# Tuning an antibody Fv against a LysR family transcriptional regulator

The target was a LysR family transcriptional regulator from Gammaproteobacteria.

Target sequence: MSKLRQMEVFVAVVEAGSFAEAAVQVGMSAVMVGRHIQSLETALNTRLIQRTTRRQSVTGEGRLFYAEAKTALEQIEYAFKRVEASPPTDPAACCA

Starting antibody Fv: VH: EVQLVESGGGLVQPGGSLRLSCAASGFNFSTYRMSWVRQAPGKGLEWVSLIDSDGDTYYADSVKGRFIISRDNSKNTLYLQMNSLRAEDTAVYYCARIRPVYRFDVWGQGTTVTVSS VL: DIQLTQSPSFLSASVGDRVTITCRASQGIEAFLAWYQQKPGKAPKLLIYGASSLQSGVPSRFSGSGSGTEFKLTISSLQPEDFATYYCQQGYDDTSITFGQGTRLEIK

This is the structural model for those sequences.
Amino acid sequence: MSKLRQMEVFVAVVEAGSFAEAAVQVGMSAVMVGRHIQSLETALNTRLIQRTTRRQSVTGEGRLFYAEAKTALEQIEYAFKRVEASPPTDPAACCA
Amino acid sequence: EVQLVESGGGLVQPGGSLRLSCAASGFNFSTYRMSWVRQAPGKGLEWVSLIDSDGDTYYADSVKGRFIISRDNSKNTLYLQMNSLRAEDTAVYYCARIRPVYRFDVWGQGTTVTVSS
Amino acid sequence: DIQLTQSPSFLSASVGDRVTITCRASQGIEAFLAWYQQKPGKAPKLLIYGASSLQSGVPSRFSGSGSGTEFKLTISSLQPEDFATYYCQQGYDDTSITFGQGTRLEIK
């Protein structure tokens, strides 16, 4: 699973307020949402979501990372939009 | 259909008291944070108070000590007890549902409170 | 207490115009900003949350951007139904929520 997908899943969890609602939005199981969050937390060496048996909450680091993730995802979306609005170019020349 | 319906507004003299109610339907009321937001005539929006699903309460400085927010989850109802009312409390009072990142995603129609002699 | 200042307070524009409303916070609020539309005699309606996330059912001509202390609401092509008052709101301090003073958008 990619860092980009982990960020997307994390943003969905924060905004939905539950793993179950986020799972519907991103098209995966609640278990897989949890695995994406765990992988992201491992990569960042910090807890972003605290869970109890009754609910989840976003940590202080999670609130900060949410803001960073929103900005990063916005820039990625802009990059795709700029290319889609331009005449096609040969993609093989980009990354050989 | 998610709905919030406020009631209990009216005319009251300064120093008086009034209790607002907000009936909620179409969602699991007990798991949501709820808020009151008011708007004085011709003025902007002013947050008044909120209550968490666990019953923790928070107030704007302008109403702290005079207003009491509460909820009855068995009746799906949010309340605002307003005491020691002042002319500057004159406003339309909205009930609103809070979603994560503290957004107000559903609002009632409002109930009008007028404080005048 | 976190103050939100909107600019301009009043804006006159024509149908089809691109308009931008700015909200500045007195301190950093990360991405915890929402935008609301209110028409006379009606309750506010949520447009944007988390600085840039579009609420379900809101037309895509509305967009939000910014982080930290400066945020913008943009309407890419103004429609007749968009003439209203717009408010920003912060929820960074979960014990004290505040709104901007409002921006009234009218027909030119």

All the structures and changes in binding described here were predicted by computer, and none was measured in an experiment.

## 1. Glutamate in place of L:Gly50

The first mutant put glutamate in place of L:Gly50 in CDR-L2. (H: and L: mark the antibody's heavy and light chains, each numbered sequentially, and target residues carry no prefix.) The glycine only grazed Tyr66 and Lys70 on the target.

The modelled interaction became much weaker than that of the parent, meaning the best design so far, and the substitution was dropped. The mutant had no reliable predicted pose, so its contacts could not be read. An acid near Lys70 might look attractive, but glycine has no side chain, and there may have been no room to add one.

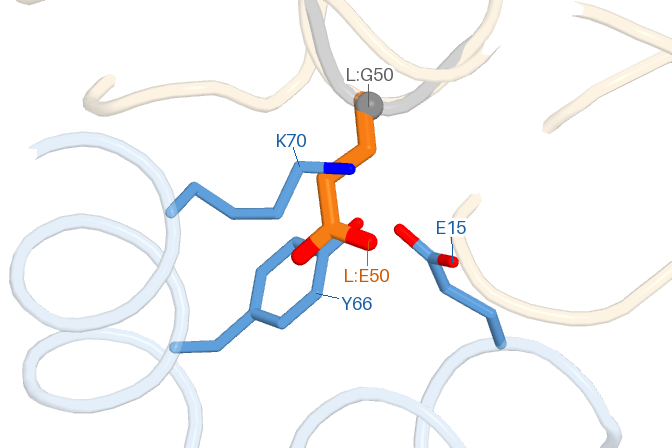
Glutamate in place of L:Gly50, overlaid on the parent's pose near Glu15, Tyr66 and Lys70, with the old residue in gray, the new one in orange and the target's residues in blue. Only one of the repeated predictions is pictured each time, with dashes for its possible hydrogen bonds; the discussion ignores those that don't recur across predictions.

## 2. Asparagine in place of L:Ser53

Further along CDR-L2, asparagine replaced L:Ser53, which hydrogen-bonded to both Glu15 and Lys70.

This greatly weakened the modelled interaction, and the serine stayed. No dependable pose emerged to show new contacts. A serine hydroxyl can donate a hydrogen bond to an acid while accepting one from a lysine. Asparagine can also donate and accept, but its amide reaches further and probably did not fit the same spacing.

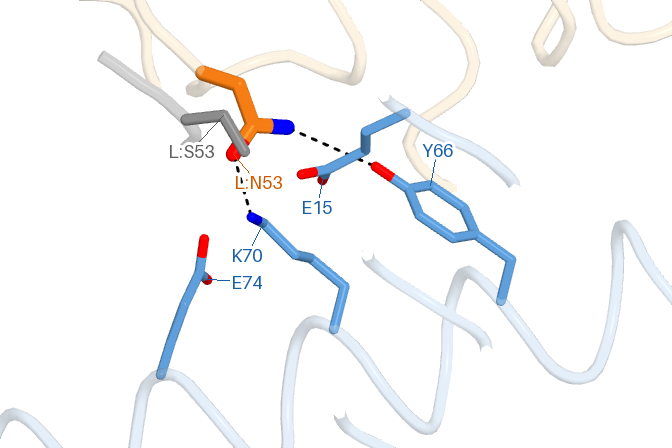
Asparagine in place of L:Ser53, shown with Glu15, Tyr66, Lys70 and Glu74.

## 3. Tyrosine in place of H:Asp54

In CDR-H2, H:Asp54 formed a salt bridge with Arg55, on a loop of the target. This mutant carried tyrosine there instead.

The result was a far weaker modelled interaction, so the parent was kept. The antibody could not be placed with confidence, but a likely cost was the lost negative charge. Tyrosine is bulky and neutral, and cannot form a salt bridge with either Arg55 or its neighbour Arg54.

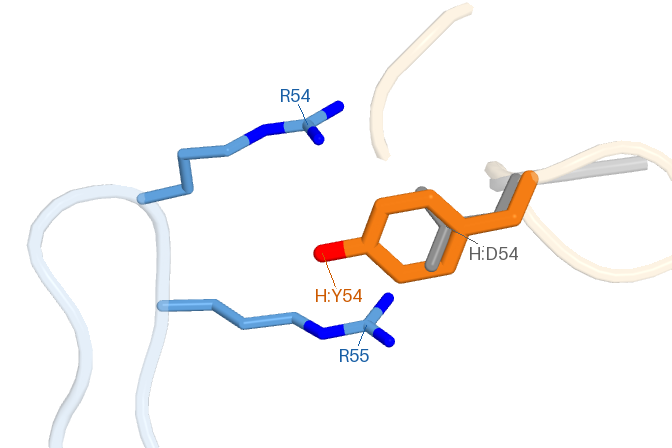
Tyrosine in place of H:Asp54, overlaid on the parent's pose beside Arg54 and Arg55.

## 4. Arginine in place of L:Tyr49

Arginine was tried in place of L:Tyr49, a framework residue just before CDR-L2 that rested against Glu15.

The modelled interaction weakened sharply, and the tyrosine was retained. Arginine could in principle pair with a glutamate, but there was no trustworthy pose to support such a bridge. The flat, rigid ring may have given Glu15 a supporting surface that a flexible charged chain could not reproduce.

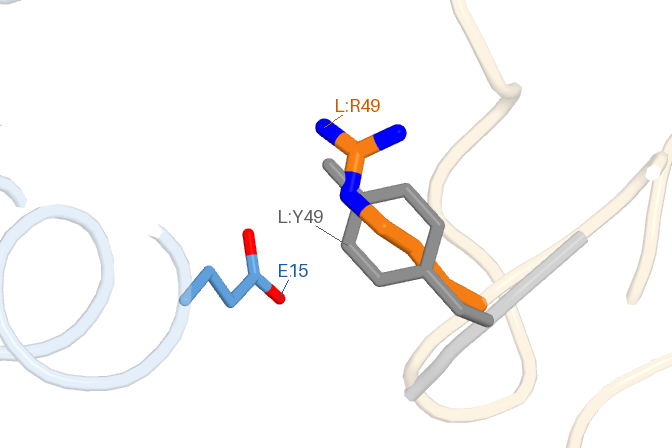
Arginine in place of L:Tyr49, overlaid on the parent's pose next to Glu15.

## 5. Alanine in place of L:Gly91

L:Gly91, in CDR-L3, made no consistent contact with the target. Substituting alanine added a single methyl group.

That made the modelled interaction much weaker, and the parent stood. The mutant's pose was uncertain, and direct contacts did not explain the loss. Glycine may have permitted a backbone shape, or a tight fit within the antibody, on which neighbouring contact residues depended.

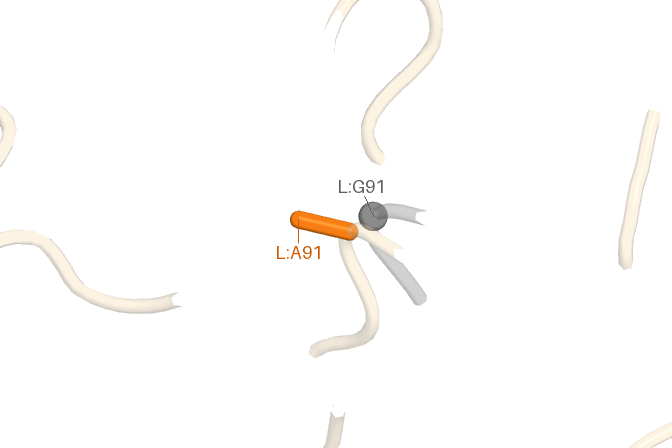
Alanine in place of L:Gly91, with no target residue near enough to be drawn.

## 6. Serine in place of H:Pro100

In CDR-H3, serine took the place of H:Pro100, whose ring lay against Glu15 and Gly17, where a target helix gives way to a loop.

A large drop in the strength of the modelled interaction followed, and proline was kept. No clear pose was obtained. Serine is more polar and more flexible, so it probably gave up both the ring's packing surface and its restraint on the CDR backbone.

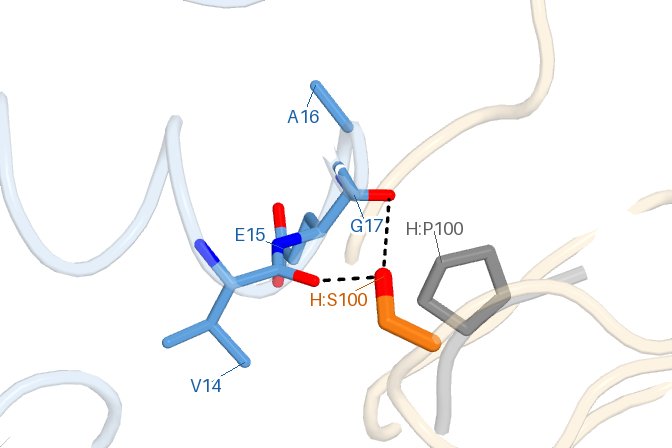
Serine in place of H:Pro100, shown with Val14, Glu15, Ala16 and Gly17.

## 7. Arginine in place of L:Ser52

Back in CDR-L2, arginine replaced L:Ser52, which made only glancing contact with Lys70.

The modelled interaction came out far weaker, and the substitution was discarded. Without a reliable pose, the cause could only be inferred. A long, positive side chain might have been repelled by Lys70, or might simply have crowded the helix that carries it.

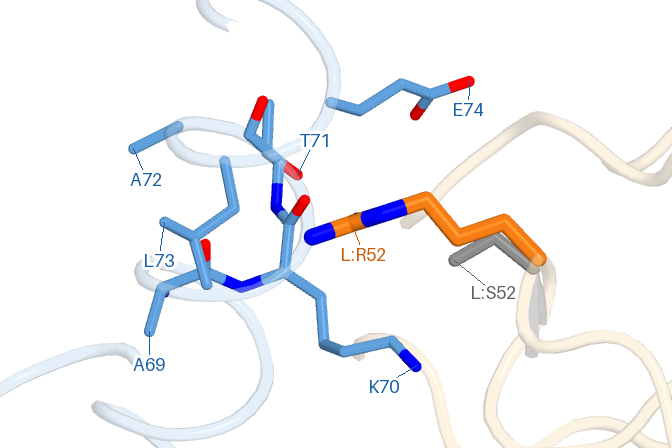
Arginine in place of L:Ser52, overlaid on the parent's pose along the target stretch from Ala69 to Glu74.

## 8. Tyrosine in place of L:Gly50

This mutant put tyrosine in place of L:Gly50, the CDR-L2 residue that brushed Tyr66 and Lys70.

It left the modelled interaction much weaker, and glycine remained. There was no convincing pose, and so no evidence of stacking with Tyr66. Since an acid and an aromatic had both fared poorly here, size seemed a better explanation than charge, although no small side chain was tested.

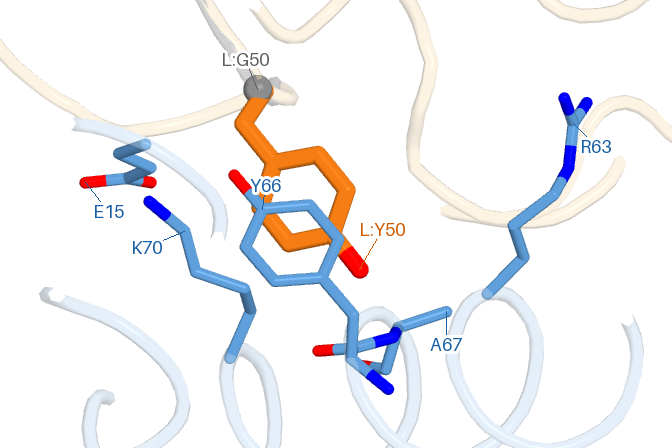
Tyrosine in place of L:Gly50, overlaid on the parent's pose among Glu15, Arg63, Tyr66, Ala67 and Lys70.

## 9. Aspartate in place of L:Ser53

Aspartate was substituted for L:Ser53, the CDR-L2 hydrogen-bond partner of Glu15 and Lys70.

Compared with the parent, the modelled interaction was far weaker, and serine was again kept. The new contacts could not be established. Aspartate might suit the lysine, but it would bring a negative charge near Glu15 and offer it no hydrogen-bond donor. Together with the neutral asparagine mutant, this suggested that the site depended on the size and geometry of a small hydroxyl group.

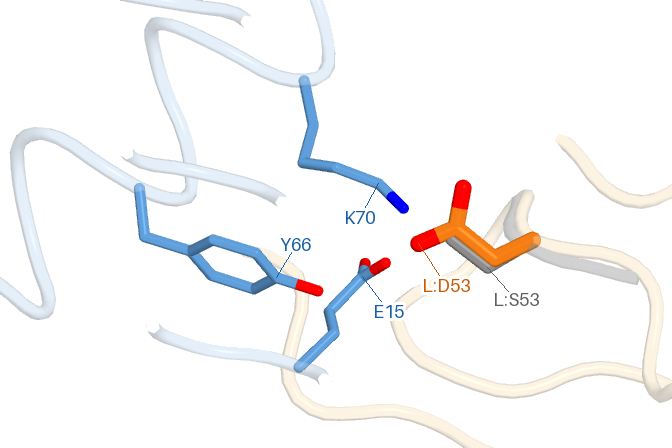
Aspartate in place of L:Ser53, overlaid on the parent's pose with Glu15, Tyr66 and Lys70.

## 10. Aspartate in place of L:Ser52

Aspartate next went in one position earlier, replacing L:Ser52 and its light contact with Lys70.

The modelled interaction lost a great deal of strength, leaving the parent unchanged. No pose was firm enough to interpret, though the nearby Glu74 could have repelled the acid. With both a positive and a negative replacement disfavoured, a small neutral residue appeared to suit this mixed-charge patch.

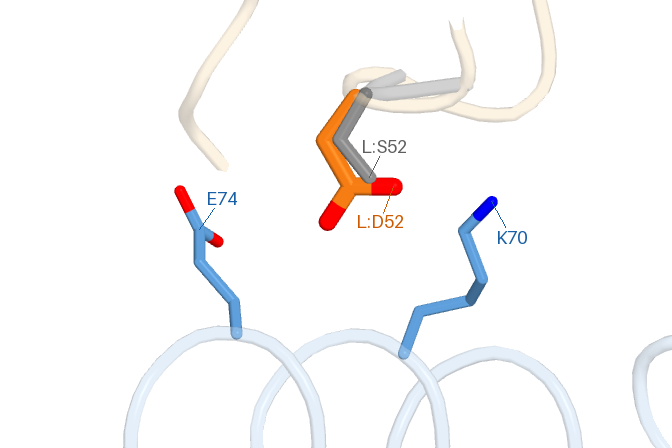
Aspartate in place of L:Ser52, overlaid on the parent's pose near Lys70 and Glu74.

## 11. Proline in place of H:Val101

H:Val101 in CDR-H3 leaned on the ring of Tyr66. Replacing it with proline put two prolines in a row.

This substitution made the modelled interaction far weaker and was not carried forward. The mutant's placement on the target was unresolved. Proline is similar to valine in size, but it restricts the backbone and removes an amide hydrogen, which may have bent the loop away from its contacts.

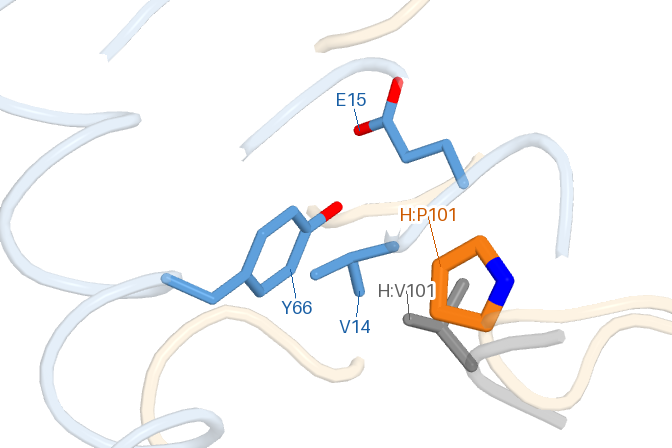
Proline in place of H:Val101, overlaid on the parent's pose with Val14, Glu15 and Tyr66.

## 12. Arginine in place of L:Tyr92

In CDR-L3, arginine replaced L:Tyr92, which hydrogen-bonded to Arg63 through its backbone.

The modelled interaction became much stronger, and this mutant became the parent. L:Arg92 kept the backbone hydrogen bond, but also set a positive charge close to Arg63, so its own contacts did not explain the gain. Elsewhere, H:Pro100 picked up packing against Ala16, and L:Glu30 in CDR-L1 settled against Arg63 and Leu64. Removing the tyrosine ring may have let the antibody seat more closely, enough to outweigh the repulsion.

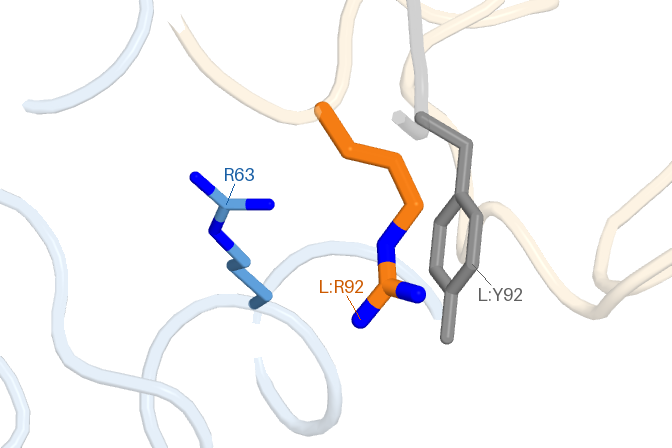
Arginine in place of L:Tyr92, shown with Arg63.

## 13. Lysine in place of H:Pro100

On the new parent, lysine was put in place of H:Pro100, which now touched Glu15, Ala16 and Gly17.

The modelled interaction weakened greatly, so the L:Arg92 parent was retained. With no dependable pose, nothing showed the lysine reaching a nearby acid such as Glu15 or Glu21. Both a short polar residue and a long charged one had now done badly here, pointing to proline's compact, rigid ring as the useful feature.

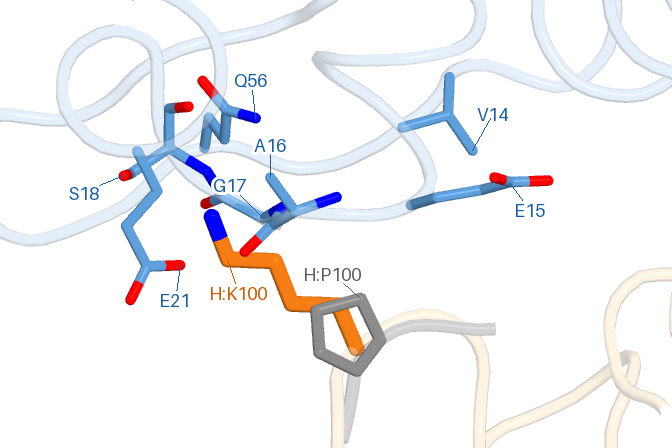
Lysine in place of H:Pro100, overlaid on the parent's pose near Val14 through Ser18, Glu21 and Gln56.

## 14. Glutamine in place of L:Arg92

Glutamine replaced the recently introduced L:Arg92, whose backbone bonded to Arg63 while its side chain held a like charge nearby.

The modelled interaction got stronger, though by less than at the previous change here, and the glutamine mutant took over as parent. L:Gln92 preserved the backbone bond and added a side-chain hydrogen bond to Arg63. L:Glu30 gained a salt bridge with Arg63 while losing its packing against Leu64, and L:Ser52 came to rest against Glu74. The neutral amide probably helped by replacing repulsion with a hydrogen bond, while still avoiding the bulk of the original ring.

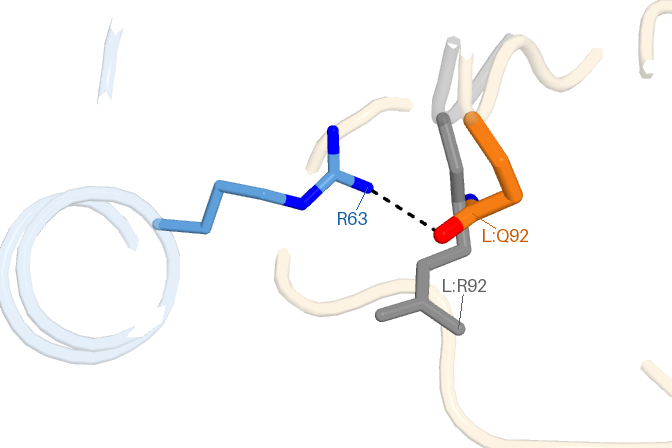
Glutamine in place of L:Arg92, shown with Arg63.

## 15. Tyrosine in place of L:Gly91

With L:Gln92 carried forward, tyrosine was tried in place of the adjacent L:Gly91, which now just skimmed Arg63.

A much weaker modelled interaction resulted, and the glycine stayed. The pose was too uncertain to reveal new contacts. Given that even alanine had been costly on the earlier parent, CDR-L3 probably needed glycine here for its conformation or for lack of space.

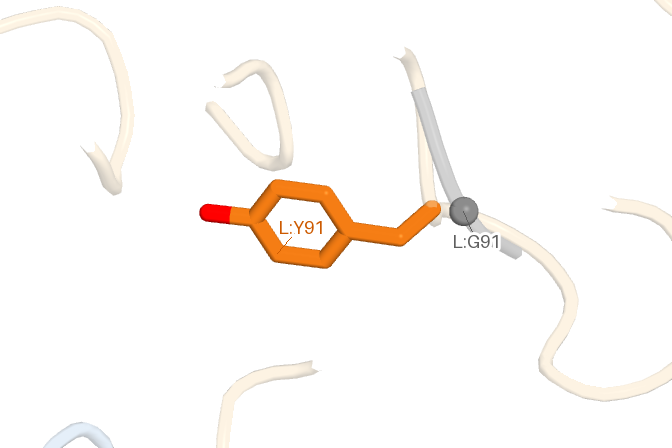
Tyrosine in place of L:Gly91, overlaid on the parent's pose, with no target residue near enough to be drawn.

## 16. Glutamate in place of L:Phe32

L:Phe32 in CDR-L1 nestled against both Arg63 and Tyr66. This mutant exchanged it for glutamate.

The exchange weakened the modelled interaction by a wide margin, and the parent was kept. No reliable pose showed whether the acid could reach Arg63. A phenyl ring offers a broad surface to both arginine and tyrosine, and any charge attraction apparently could not make up for losing it.

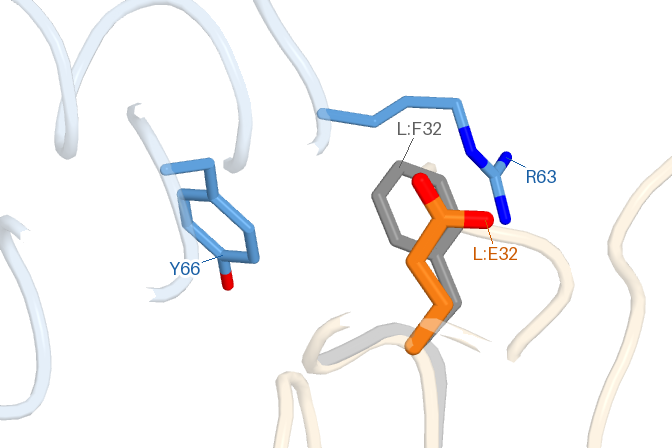
Glutamate in place of L:Phe32, overlaid on the parent's pose beside Arg63 and Tyr66.

## 17. Asparagine in place of L:Phe32

Asparagine was then put in place of L:Phe32, presenting a neutral amide where the ring had met Arg63 and Tyr66.

Here too the modelled interaction was far weaker, and phenylalanine was retained. The mutant could not be positioned with any certainty. Because both a charged and an uncharged polar residue fell short, the likeliest shared cause was the loss of large, nonpolar packing.

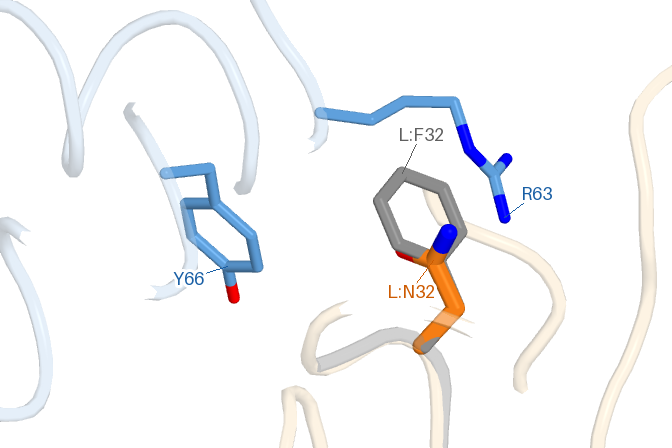
Asparagine in place of L:Phe32, overlaid on the parent's pose beside Arg63 and Tyr66.

## The final design and what the target wants

The best design was mutant 14, which differed from the start only by glutamine in place of L:Tyr92. Its modelled interaction was much stronger than the starting antibody's, and its interface was predicted with moderate confidence.

Final antibody Fv: VH: EVQLVESGGGLVQPGGSLRLSCAASGFNFSTYRMSWVRQAPGKGLEWVSLIDSDGDTYYADSVKGRFIISRDNSKNTLYLQMNSLRAEDTAVYYCARIRPVYRFDVWGQGTTVTVSS VL: DIQLTQSPSFLSASVGDRVTITCRASQGIEAFLAWYQQKPGKAPKLLIYGASSLQSGVPSRFSGSGSGTEFKLTISSLQPEDFATYYCQQGQDDTSITFGQGTRLEIK

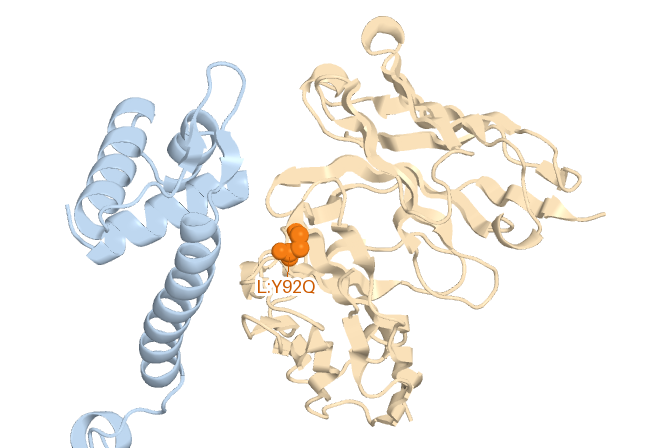
The whole final complex, with the target in pale blue, the antibody in pale orange and the substituted side chain, L:Gln92, as orange spheres.

Around Arg63 and Tyr66, the predictions favoured nonpolar packing bordered by polar partners. The aromatic L:Phe32 met both residues, H:Val101 lay against Tyr66, and L:Ala31 touched Tyr66 and Ala67. Arg63 paired with the acidic L:Glu30 and the neutral amide of L:Gln92, which did better than arginine or tyrosine.

Near Glu15, Lys70 and Glu74, they favoured small, uncharged residues in CDR-L2. In the final model, the L:Gly50 backbone hydrogen-bonded to Lys70, L:Ser52 to Lys70 and Glu74, and L:Ser53 to Glu15 and Lys70. Rings supplied the packing alongside, with L:Tyr49 against Glu15 and H:Pro100 against Glu15 through Gly17.

The heavy chain added complementary charges. H:Asp52 paired with Arg55, H:Asp54 now with Arg54, and H:Arg99 with Glu21, while H:Arg99 and H:Arg103 bonded to the backbone of Ala16 and Glu15, respectively. Of these charged residues, only H:Asp54 was tested by substitution.

The predictions argued against adding bulk or charge to the small CDR-L2 residues, giving L:Gly91 a side chain, trading the packing rings for polar groups, putting a second proline at H:Val101, or swapping the acid at H:Asp54 for an aromatic. An opposite charge nearby on the target was not enough to justify a substitution, and the modelled interaction was strongest when a new hydrogen bond was added with those small residues and packing rings left intact.